# A minibinder against a DUF1687 domain-containing protein

The target was a DUF1687 domain-containing protein from leotiomyceta.

Target sequence: MFKRLFGEHGAKNVVTLFHKPSSQASTRVLTLLKQTHAQSAATATGDQASSHDAQSKAERADFELDVTEAPPTSDQLKNIMEYLGGASAASKVVTGASSEIDALRRLQADGNTFQRPLVVNWNSGRAVVGENESEILSLLKKSAESS

Starting binder sequence: SEEELERIFEEILERVVRRAAREGERDPRRLIDRFYEALEEADLSRRDRRRLQRQFNAMFAMPRFKERLYGNYGEPLTAEEFREVMLAFLREEQ

This is the structural model for those sequences.
């Protein structure tokens, strides 16, 4: 059985931060995500009394956090634009882009055209461009996974 | 059903691997592209295809998956190694 597709553990959200180390905004988002990730791993009223779980299972967090400095793949870029409203989101994600095809072309030519920070929840199909804390925290909630 | 979706996935993966072996394709990114192409062609409802696409979008973004796929000393994968990584990861719990 494909537990990652059908099992209870396979429903854990995977969240990617497209990080830019030279950006203060991106570093603040990274800090927020790491703090939230660590808090979710430690947050359990009864389970927190059992410190063994926190020490022996570092991956108990509510979501999987992927931090990357690499630009998105072509498929990832298409999905991100779809999550943000379709082709009209191209200029929000890739500087100067007028269409999905134009965004792909610009990204291929220069990875710095990709807007960062950008946070994606691949399971719920949601993305946030920039550092808005309340939007990012909302993106981390599991309730959006069913759509 | 889950059993039917599993069978369809295994068929898709076998098709991708067979094609990659014939063409000598070893670039993991192109293998993933081939996988999404085959998923689009599969006999699936629109809802099931979209659900599977989201699951694979997530899986391919996981750091542990990327490490297995790309962290092999920079060596390209054979089609069979790609198959084994995909199946092993789908069958794992965390």
């Amino acid at each position: 059985m494909f537990k990652r597709l059908f099992g209870e553990h396979g429903a854990k959200n995977v969240v990617t931060l497209f990080h830019k180390p030279s950006s203060q905004a991106s570093t603040r988002v990274l800090t927020l995500l790491k703090q939230t990730h660590a808090q979710s791993a430690a947050t359990a009223t009864g389970d927190q009394a059992s410190s063994h779980d926190a020490q022996s299972k570092a991956e108990r967090a509510d979501f999987e956090l992927d931090v990357t400095e690499a630009p998105p793949t072509s498929d990832q870029l298409k999905n991100i634009m779809e999550y943000l409203g379709g082709a009209s989101a191209a200029s929000k994600v890739v500087t100067g882009a007028s269409s999905e095809i134009d965004a792909l072309r610009r990204l291929q030519a220069d990875g710095n055209t990709f807007q960062r920070p950008l946070v994606v929840n691949w399971n719920s199909g949601r993305a946030v461009v920039g550092e808005n804390e309340s939007e990012i925290l909302s993106l981390l909630k599991k309730s959006a996974e069913s759509s | 059903s889950e059993e039917e979706l599993e069978r369809i996935f295994e068929e898709i993966l076998e098709r991708v691997v067979r094609r990659a072996a014939r063409e000598g394709e070893r670039d993991p990114r192109r293998l993933i592209d081939r996988f999404y192409e085959a998923l689009e062609e599969a006999d699936l409802s629109r809802r099931d295809r979209r659900r599977l696409q989201r699951q694979f979008n997530a899986m391919f973004a996981m750091p542990r998956f990327k490490e297995r796929l790309y962290g092999n000393y920079g060596e390209p994968l054979t089609a069979e190694e790609f198959r084994e990584v995909m199946l092993a990861f789908l069958r794992e719990e965390q």

All structures and binding outcomes described here were predicted by computation, not measured.

## Helix 3 and its flanking contacts

Trial 1 put serine in place of the binder's Asn57 and histidine in place of Met62, and the design ranked better. On helix 3, Ser57 kept the hydrogen bond to target Asn79 and the packing against target Trp122, but gave up the bond to target Tyr83. In the following loop, His62 stayed on target Val14 and exchanged target Arg4 for Glu64, a plausible partner for a polar ring. Both substitutions entered the working design, their separate contributions unknown.

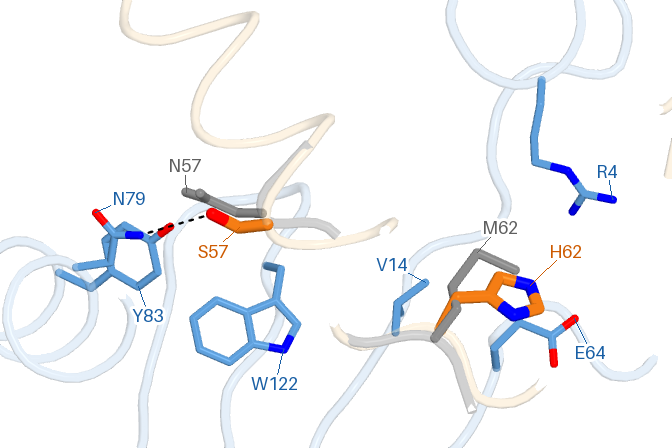
Serine in place of Asn57 and histidine in place of Met62 near target Val14, Glu64 and Asn79, with old side chains gray, new ones orange and target residues blue. Each close-up shows one of several predicted models, with close polar atoms joined by dashes; some don't hold up in repeat predictions, and the text doesn't count them.

In trial 2, with phenylalanine in place of Glu2 and tryptophan in place of Ala58, predicted affinity decreased sharply. Binder position 2 still lay against target Phe6. Where alanine had touched only target Val14, tryptophan also reached target Leu5, Asn123 and the Lys12 backbone, while helix 1 lost contacts with target Phe2 and Phe6. The large ring may have disturbed the fit, and neither substitution was kept.

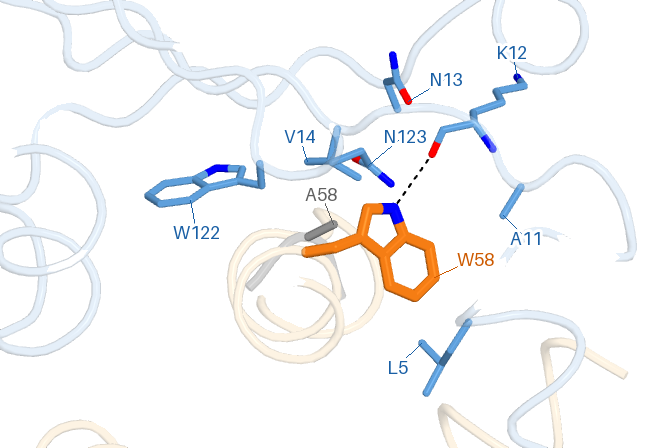
Tryptophan in place of Ala58, among target Leu5, Lys12, Val14 and Asn123.

Histidine in place of Arg29 and methionine in place of Leu87 left predicted binding essentially unchanged in trial 3. Arg29, on helix 2, had lacked a steady partner, and histidine only grazed target Thr73. On helix 5, methionine preserved leucine's hydrophobic contact with target Phe2. Ties such as this were not carried forward.

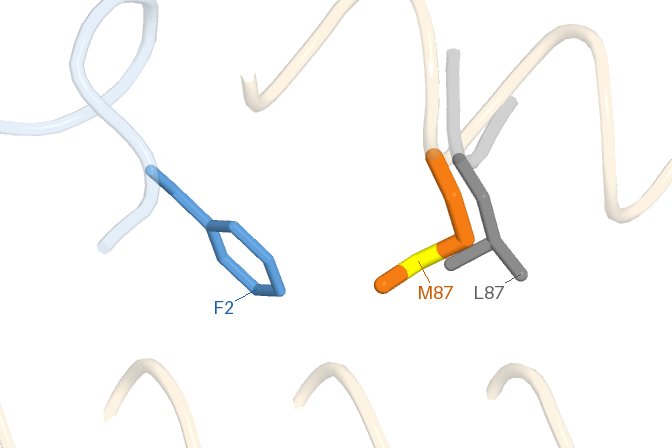
Methionine in place of Leu87, beside target Phe2.

Trial 4, with phenylalanine in place of Ala61 and alanine in place of Leu87, ranked about the same as the working design. Phe61, at the end of helix 3, kept target Trp122 and added target Gln76, while Ala87 touched target Met1 instead of Phe2. Helix 1 gained packing, but binder Ala58 left target Val14, so gains and losses may have cancelled.

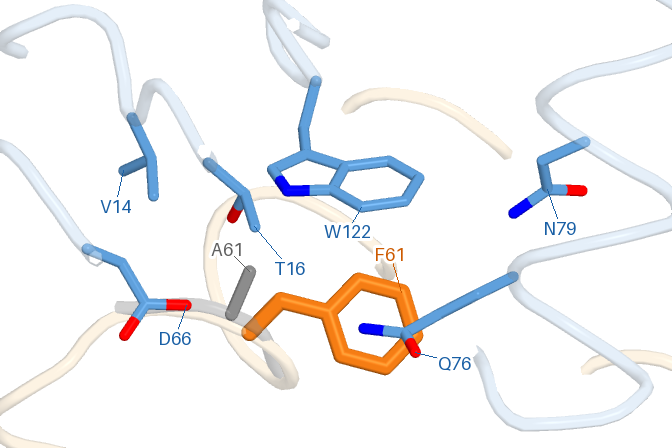
Phenylalanine in place of Ala61, near target Gln76 and Trp122.

Methionine in place of Ala58 and glutamate in place of Lys66 made trial 5 far inferior by the score. The binder adopted a different pose, with Met58 against target Phe6 instead of Val14. Lys66, on helix 4, had formed a salt bridge with target Asp66, whereas glutamate merely brushed target Thr73 and Gln76. Charge repulsion, added bulk or both could have moved the binder, and the pair was dropped.

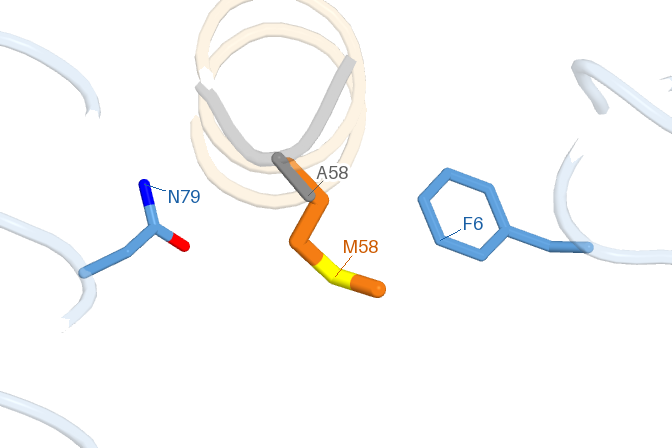
Methionine in place of Ala58, with target Phe6 and Asn79 and the old binder laid onto the new pose.

## Helices 3 and 4 and the outer helices

Trial 6 placed isoleucine in place of Glu2 and methionine in place of His62, and predicted affinity held about steady. Ile2 kept the contact with target Phe6. Met62 retained target Val14 but lost target Glu64, and some packing on target Phe2 disappeared elsewhere. The working design kept His62, although the tie suggested that histidine was not essential.

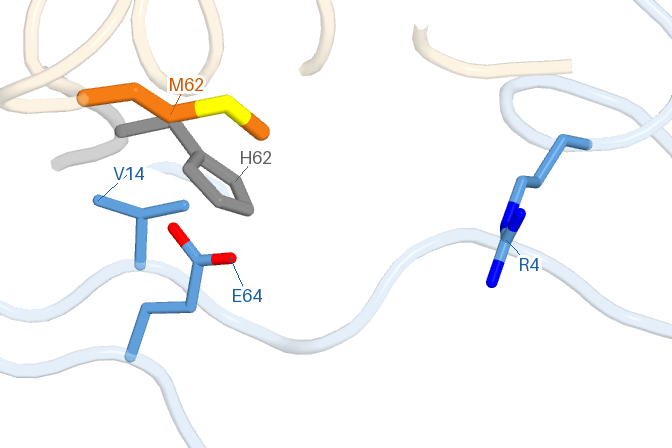
Methionine in place of His62, near target Arg4, Val14 and Glu64.

With proline in place of both Arg54 and Lys66, trial 7 ranked far worse. Arg54 had rested against the target's Asn123, Ser124 and Gly125, and Lys66 had paired with target Asp66. The variant could not be placed reliably and was discarded. Proline lacks a backbone amide hydrogen, so it may have distorted helices 3 and 4 as well as removing those contacts.

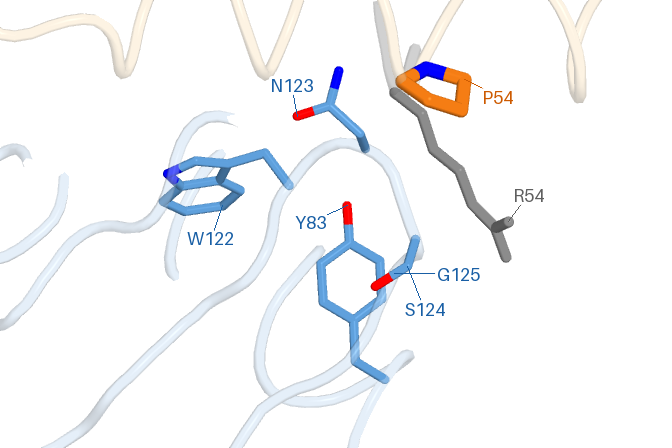
Proline in place of Arg54, laid onto the earlier pose beside target Asn123, Ser124 and Gly125.

Trial 8 introduced methionine in place of both Glu2 and Pro63, and predicted binding was reduced. Met2 still met target Phe6. Pro63 had sat against target Asp66, but methionine made only glancing contact with target Leu65. The rigid proline may have helped position the start of helix 4, and the working design stayed as it was.

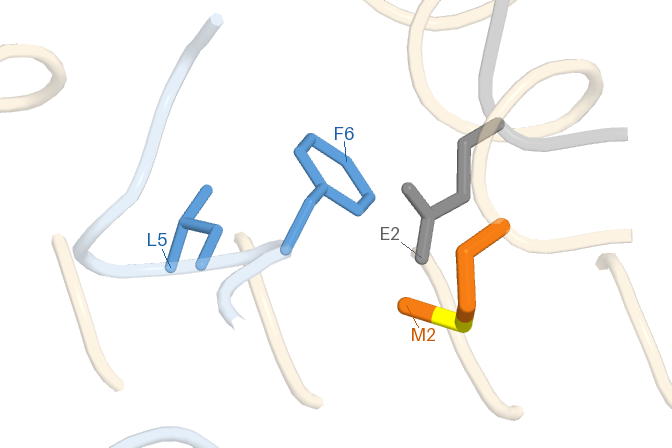
Methionine in place of Glu2, near target Leu5 and Phe6.

Isoleucine in place of Arg54 and tyrosine in place of Arg91 greatly decreased predicted affinity in trial 9. The shorter, branched Ile54 held target Asn123 but no longer reached Ser124 or Gly125. Tyr91 kept target Phe2 and added target Met1, while binder Gln94 lost its packing on target Arg4. Lost reach at position 54 was one possible cause, and neither substitution was retained.

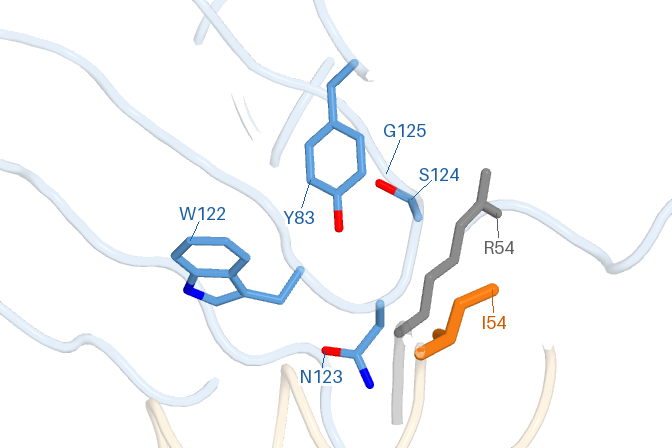
Isoleucine in place of Arg54, beside target Asn123, Ser124 and Gly125.

## The target's helical face and N-terminal segment

Trial 10 combined glutamate in place of Leu13 with serine in place of Asp33 and was superior by the score. Binder position 13 had no steady target contact before or after. On helix 2, Asp33 had sat close to the like-charged target Asp75, and serine replaced that likely repulsion with a hydrogen bond. Binder Gln53 also gained a hydrogen bond to target Tyr83, though bonds involving target Phe2 and Arg4 were lost. Charge relief seemed the simplest explanation, but it was not isolated. Both substitutions joined the working design.

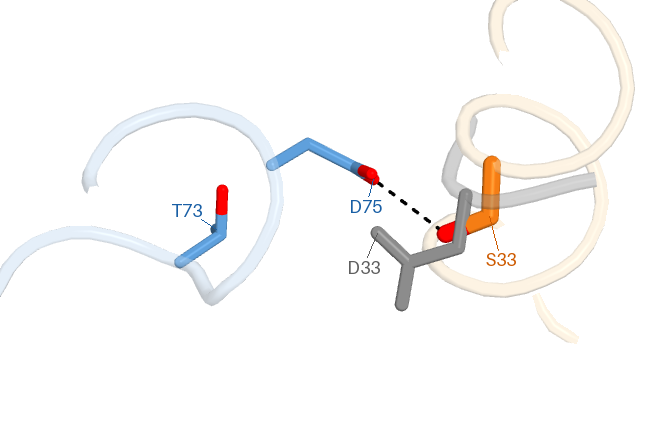
Serine in place of Asp33, near target Thr73 and Asp75.

In trial 11, glutamate in place of both Gln55 and Leu87 left predicted binding about the same. Glu55 kept target Phe6 but lost target Leu5, and Glu87 came away from target Phe2, as might be expected of a charge beside a hydrophobic ring. New hydrogen bonds from binder Arg51 and Arg54 to the target backbone may have compensated.

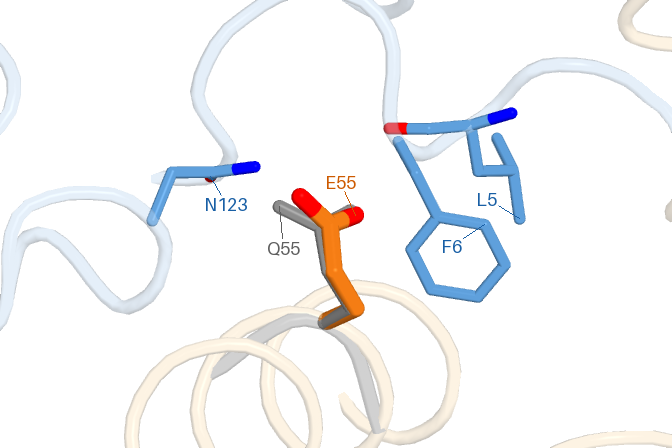
Glutamate in place of Gln55, near target Leu5, Phe6 and Asn123.

Isoleucine in place of Gln55 and methionine in place of Leu90 ranked roughly level with the working design in trial 12. Position 55 still touched target Leu5 and Phe6, and position 90 still touched target Phe2 and Leu5. These nonpolar side chains covered the same hydrophobic patch with no evident advantage.

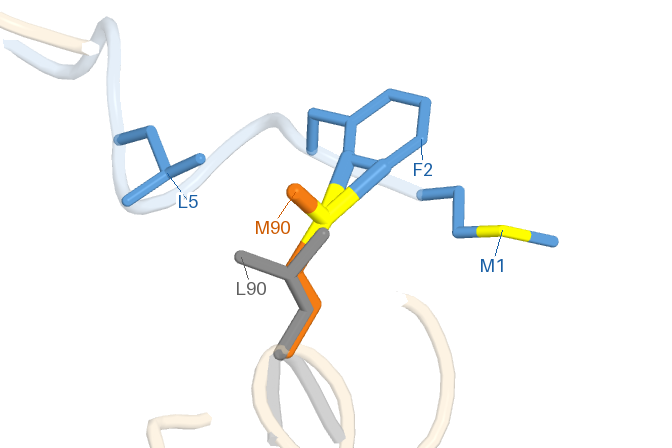
Methionine in place of Leu90, beside target Met1, Phe2 and Leu5.

Trial 13 put leucine in place of Phe9 and glutamate in place of Gln53, with little change in predicted affinity. The smaller Leu9 kept target Phe2 and Phe6 but lost target Leu5. Glu53 preserved glutamine's hydrogen bonds to target Asn79 and Tyr83, both of which can donate to a carboxylate. Binder Arg50 gained a salt bridge with target Glu82, without a net benefit.

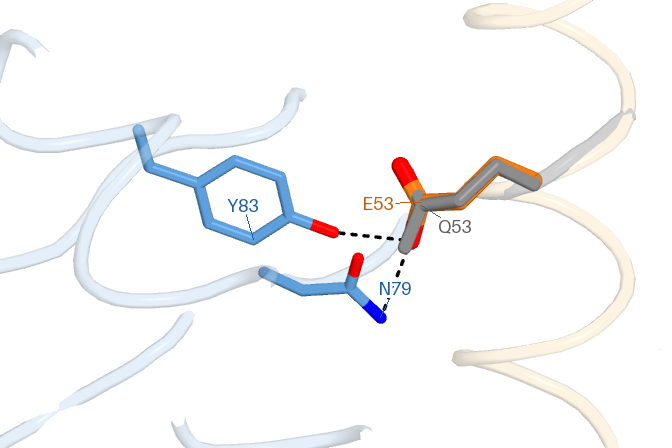
Glutamate in place of Gln53, beside target Asn79 and Tyr83.

## Around the target's Val14, Trp122 and Phe6

Leucine in place of both Ala58 and His62 greatly reduced predicted binding in trial 14. Both original residues had rested on target Val14, and histidine had also touched target Glu64. No dependable pose emerged, so crowding around target Val14 remained a conjecture, though one consistent with the earlier enlargements at position 58. The pair was set aside.

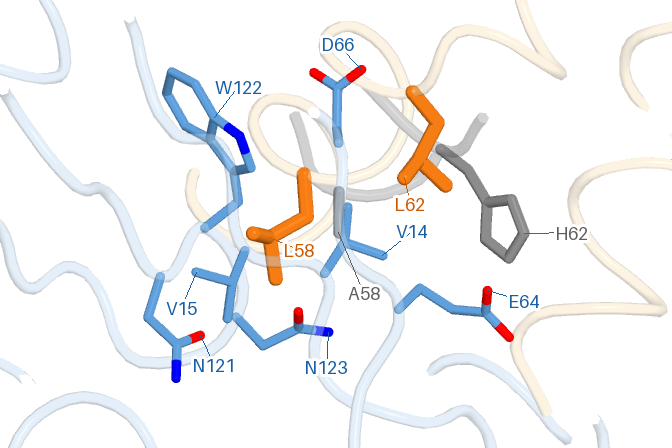
Leucine in place of Ala58 and His62, laid onto the earlier pose near target Val14, Glu64 and Trp122.

Trial 15, with tryptophan in place of Glu6 and isoleucine in place of Arg54, ranked worse. Glu6 had touched target Lys3 and Phe6, whereas tryptophan spread over target Phe2, Leu5 and Phe6 and bonded to the Lys3 backbone. Ile54 again lost target Ser124 and Gly125, including arginine's hydrogen bond to the Ser124 backbone. That loss may have outweighed the added aromatic packing, and neither substitution was kept.

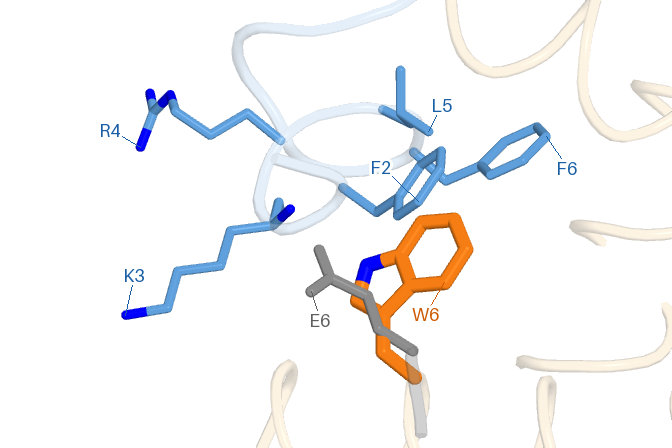
Tryptophan in place of Glu6, among target Phe2, Lys3, Leu5 and Phe6.

With glutamate in place of both Gln53 and Ser57, predicted affinity decreased steeply in trial 16. Both original residues had hydrogen-bonded to target Asn79, but the variant had no trustworthy placement and was dropped. Because Glu53 had been tolerated in trial 13, suspicion fell on a longer, charged residue at position 57 beside target Trp122, or on the combined negative charge near target Glu82.

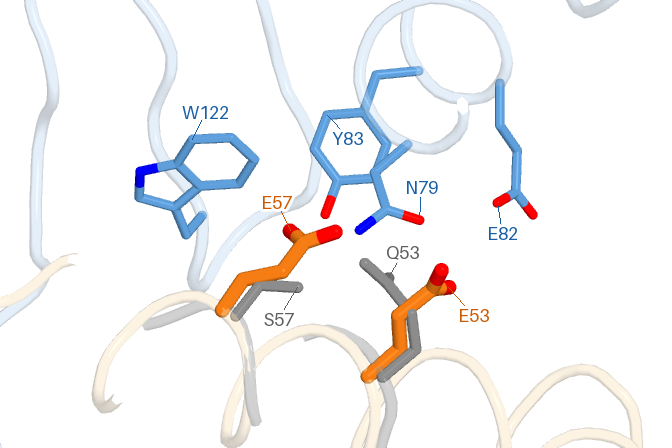
Glutamate in place of Gln53 and Ser57, laid onto the earlier pose near target Asn79, Glu82, Tyr83 and Trp122.

Methionine in place of Gln53 and tyrosine in place of Ala58 made trial 17 inferior by the score. Methionine lost the hydrogen bonds to target Asn79 and Tyr83 and scarcely reached the former. Tyr58 kept target Val14 and added target Ala11 and Asn123. Either the missing polar bonds or the extra bulk could have been responsible, and the working design was retained.

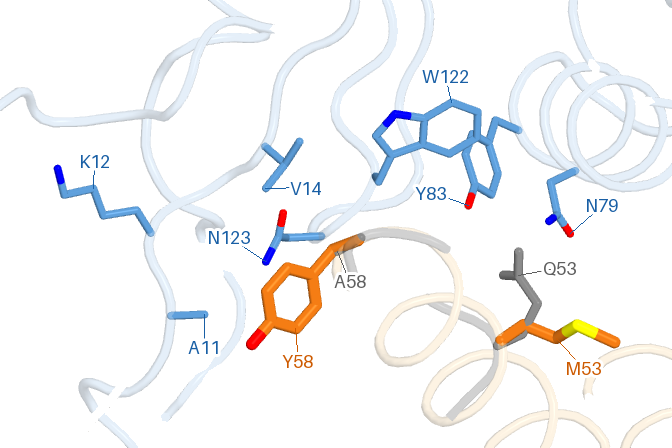
Tyrosine in place of Ala58 and methionine in place of Gln53, near target Ala11, Val14, Asn79 and Tyr83.

Trial 18 paired leucine in place of Phe9 with asparagine in place of His62, and predicted binding was effectively unchanged. Leu9 again lost target Leu5, and Asn62 kept only target Val14, while binder Pro63 picked up target Glu64. Binder Gln53 lost its hydrogen bonds to target Asn79 and Tyr83, so those were apparently dispensable here, perhaps offset by a new bond from Arg54 to the backbone of target Asn123.

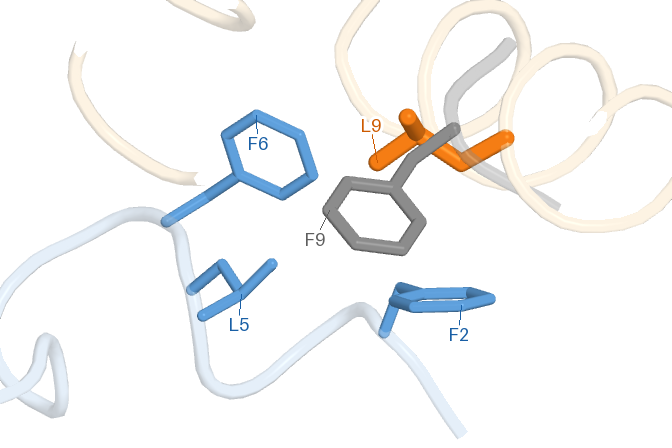
Leucine in place of Phe9, beside target Phe2, Leu5 and Phe6.

## The whole interface

The best design was the one from trial 10, which carried Glu13, Ser33, Ser57 and His62. It ranked far better than the start, and its interface was predicted with confidence.

Final binder sequence: SEEELERIFEEIEERVVRRAAREGERDPRRLISRFYEALEEADLSRRDRRRLQRQFSAMFAHPRFKERLYGNYGEPLTAEEFREVMLAFLREEQ

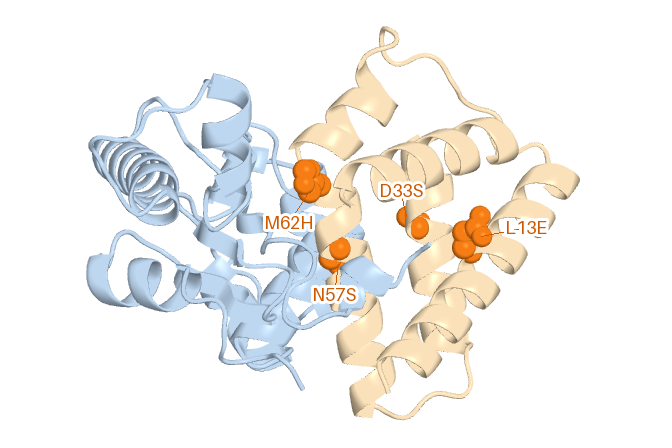
The final complex, with the target pale blue, the binder pale orange and side chains that differ from the start as orange spheres.

The predictions favored a binder that covered the target's hydrophobic Phe2, Leu5 and Phe6 with helices 1 and 5. Binder positions 9 and 90 accepted other nonpolar side chains, while positions 2, 55 and 87 were more permissive.

Along the target's helical face, the favored design used serine at binder position 33 opposite target Asp75, a hydrogen-bonding glutamine or glutamate at 53, and a small polar residue at 57. Elsewhere it kept alanine at 58 against target Val14, a long arginine at 54 along target Asn123 to Gly125, and Pro63 and Lys66 at target Asp66. Histidine, methionine and asparagine all served at binder position 62.

Because substitutions came in pairs, the cautions remained inferences. The predictions disfavored bulk at binder position 58, shorter side chains at 54, acidic residues at 33, 57 or 66, loss of Pro63, and new prolines within helices. Additional contacts alone did not reliably improve predicted binding.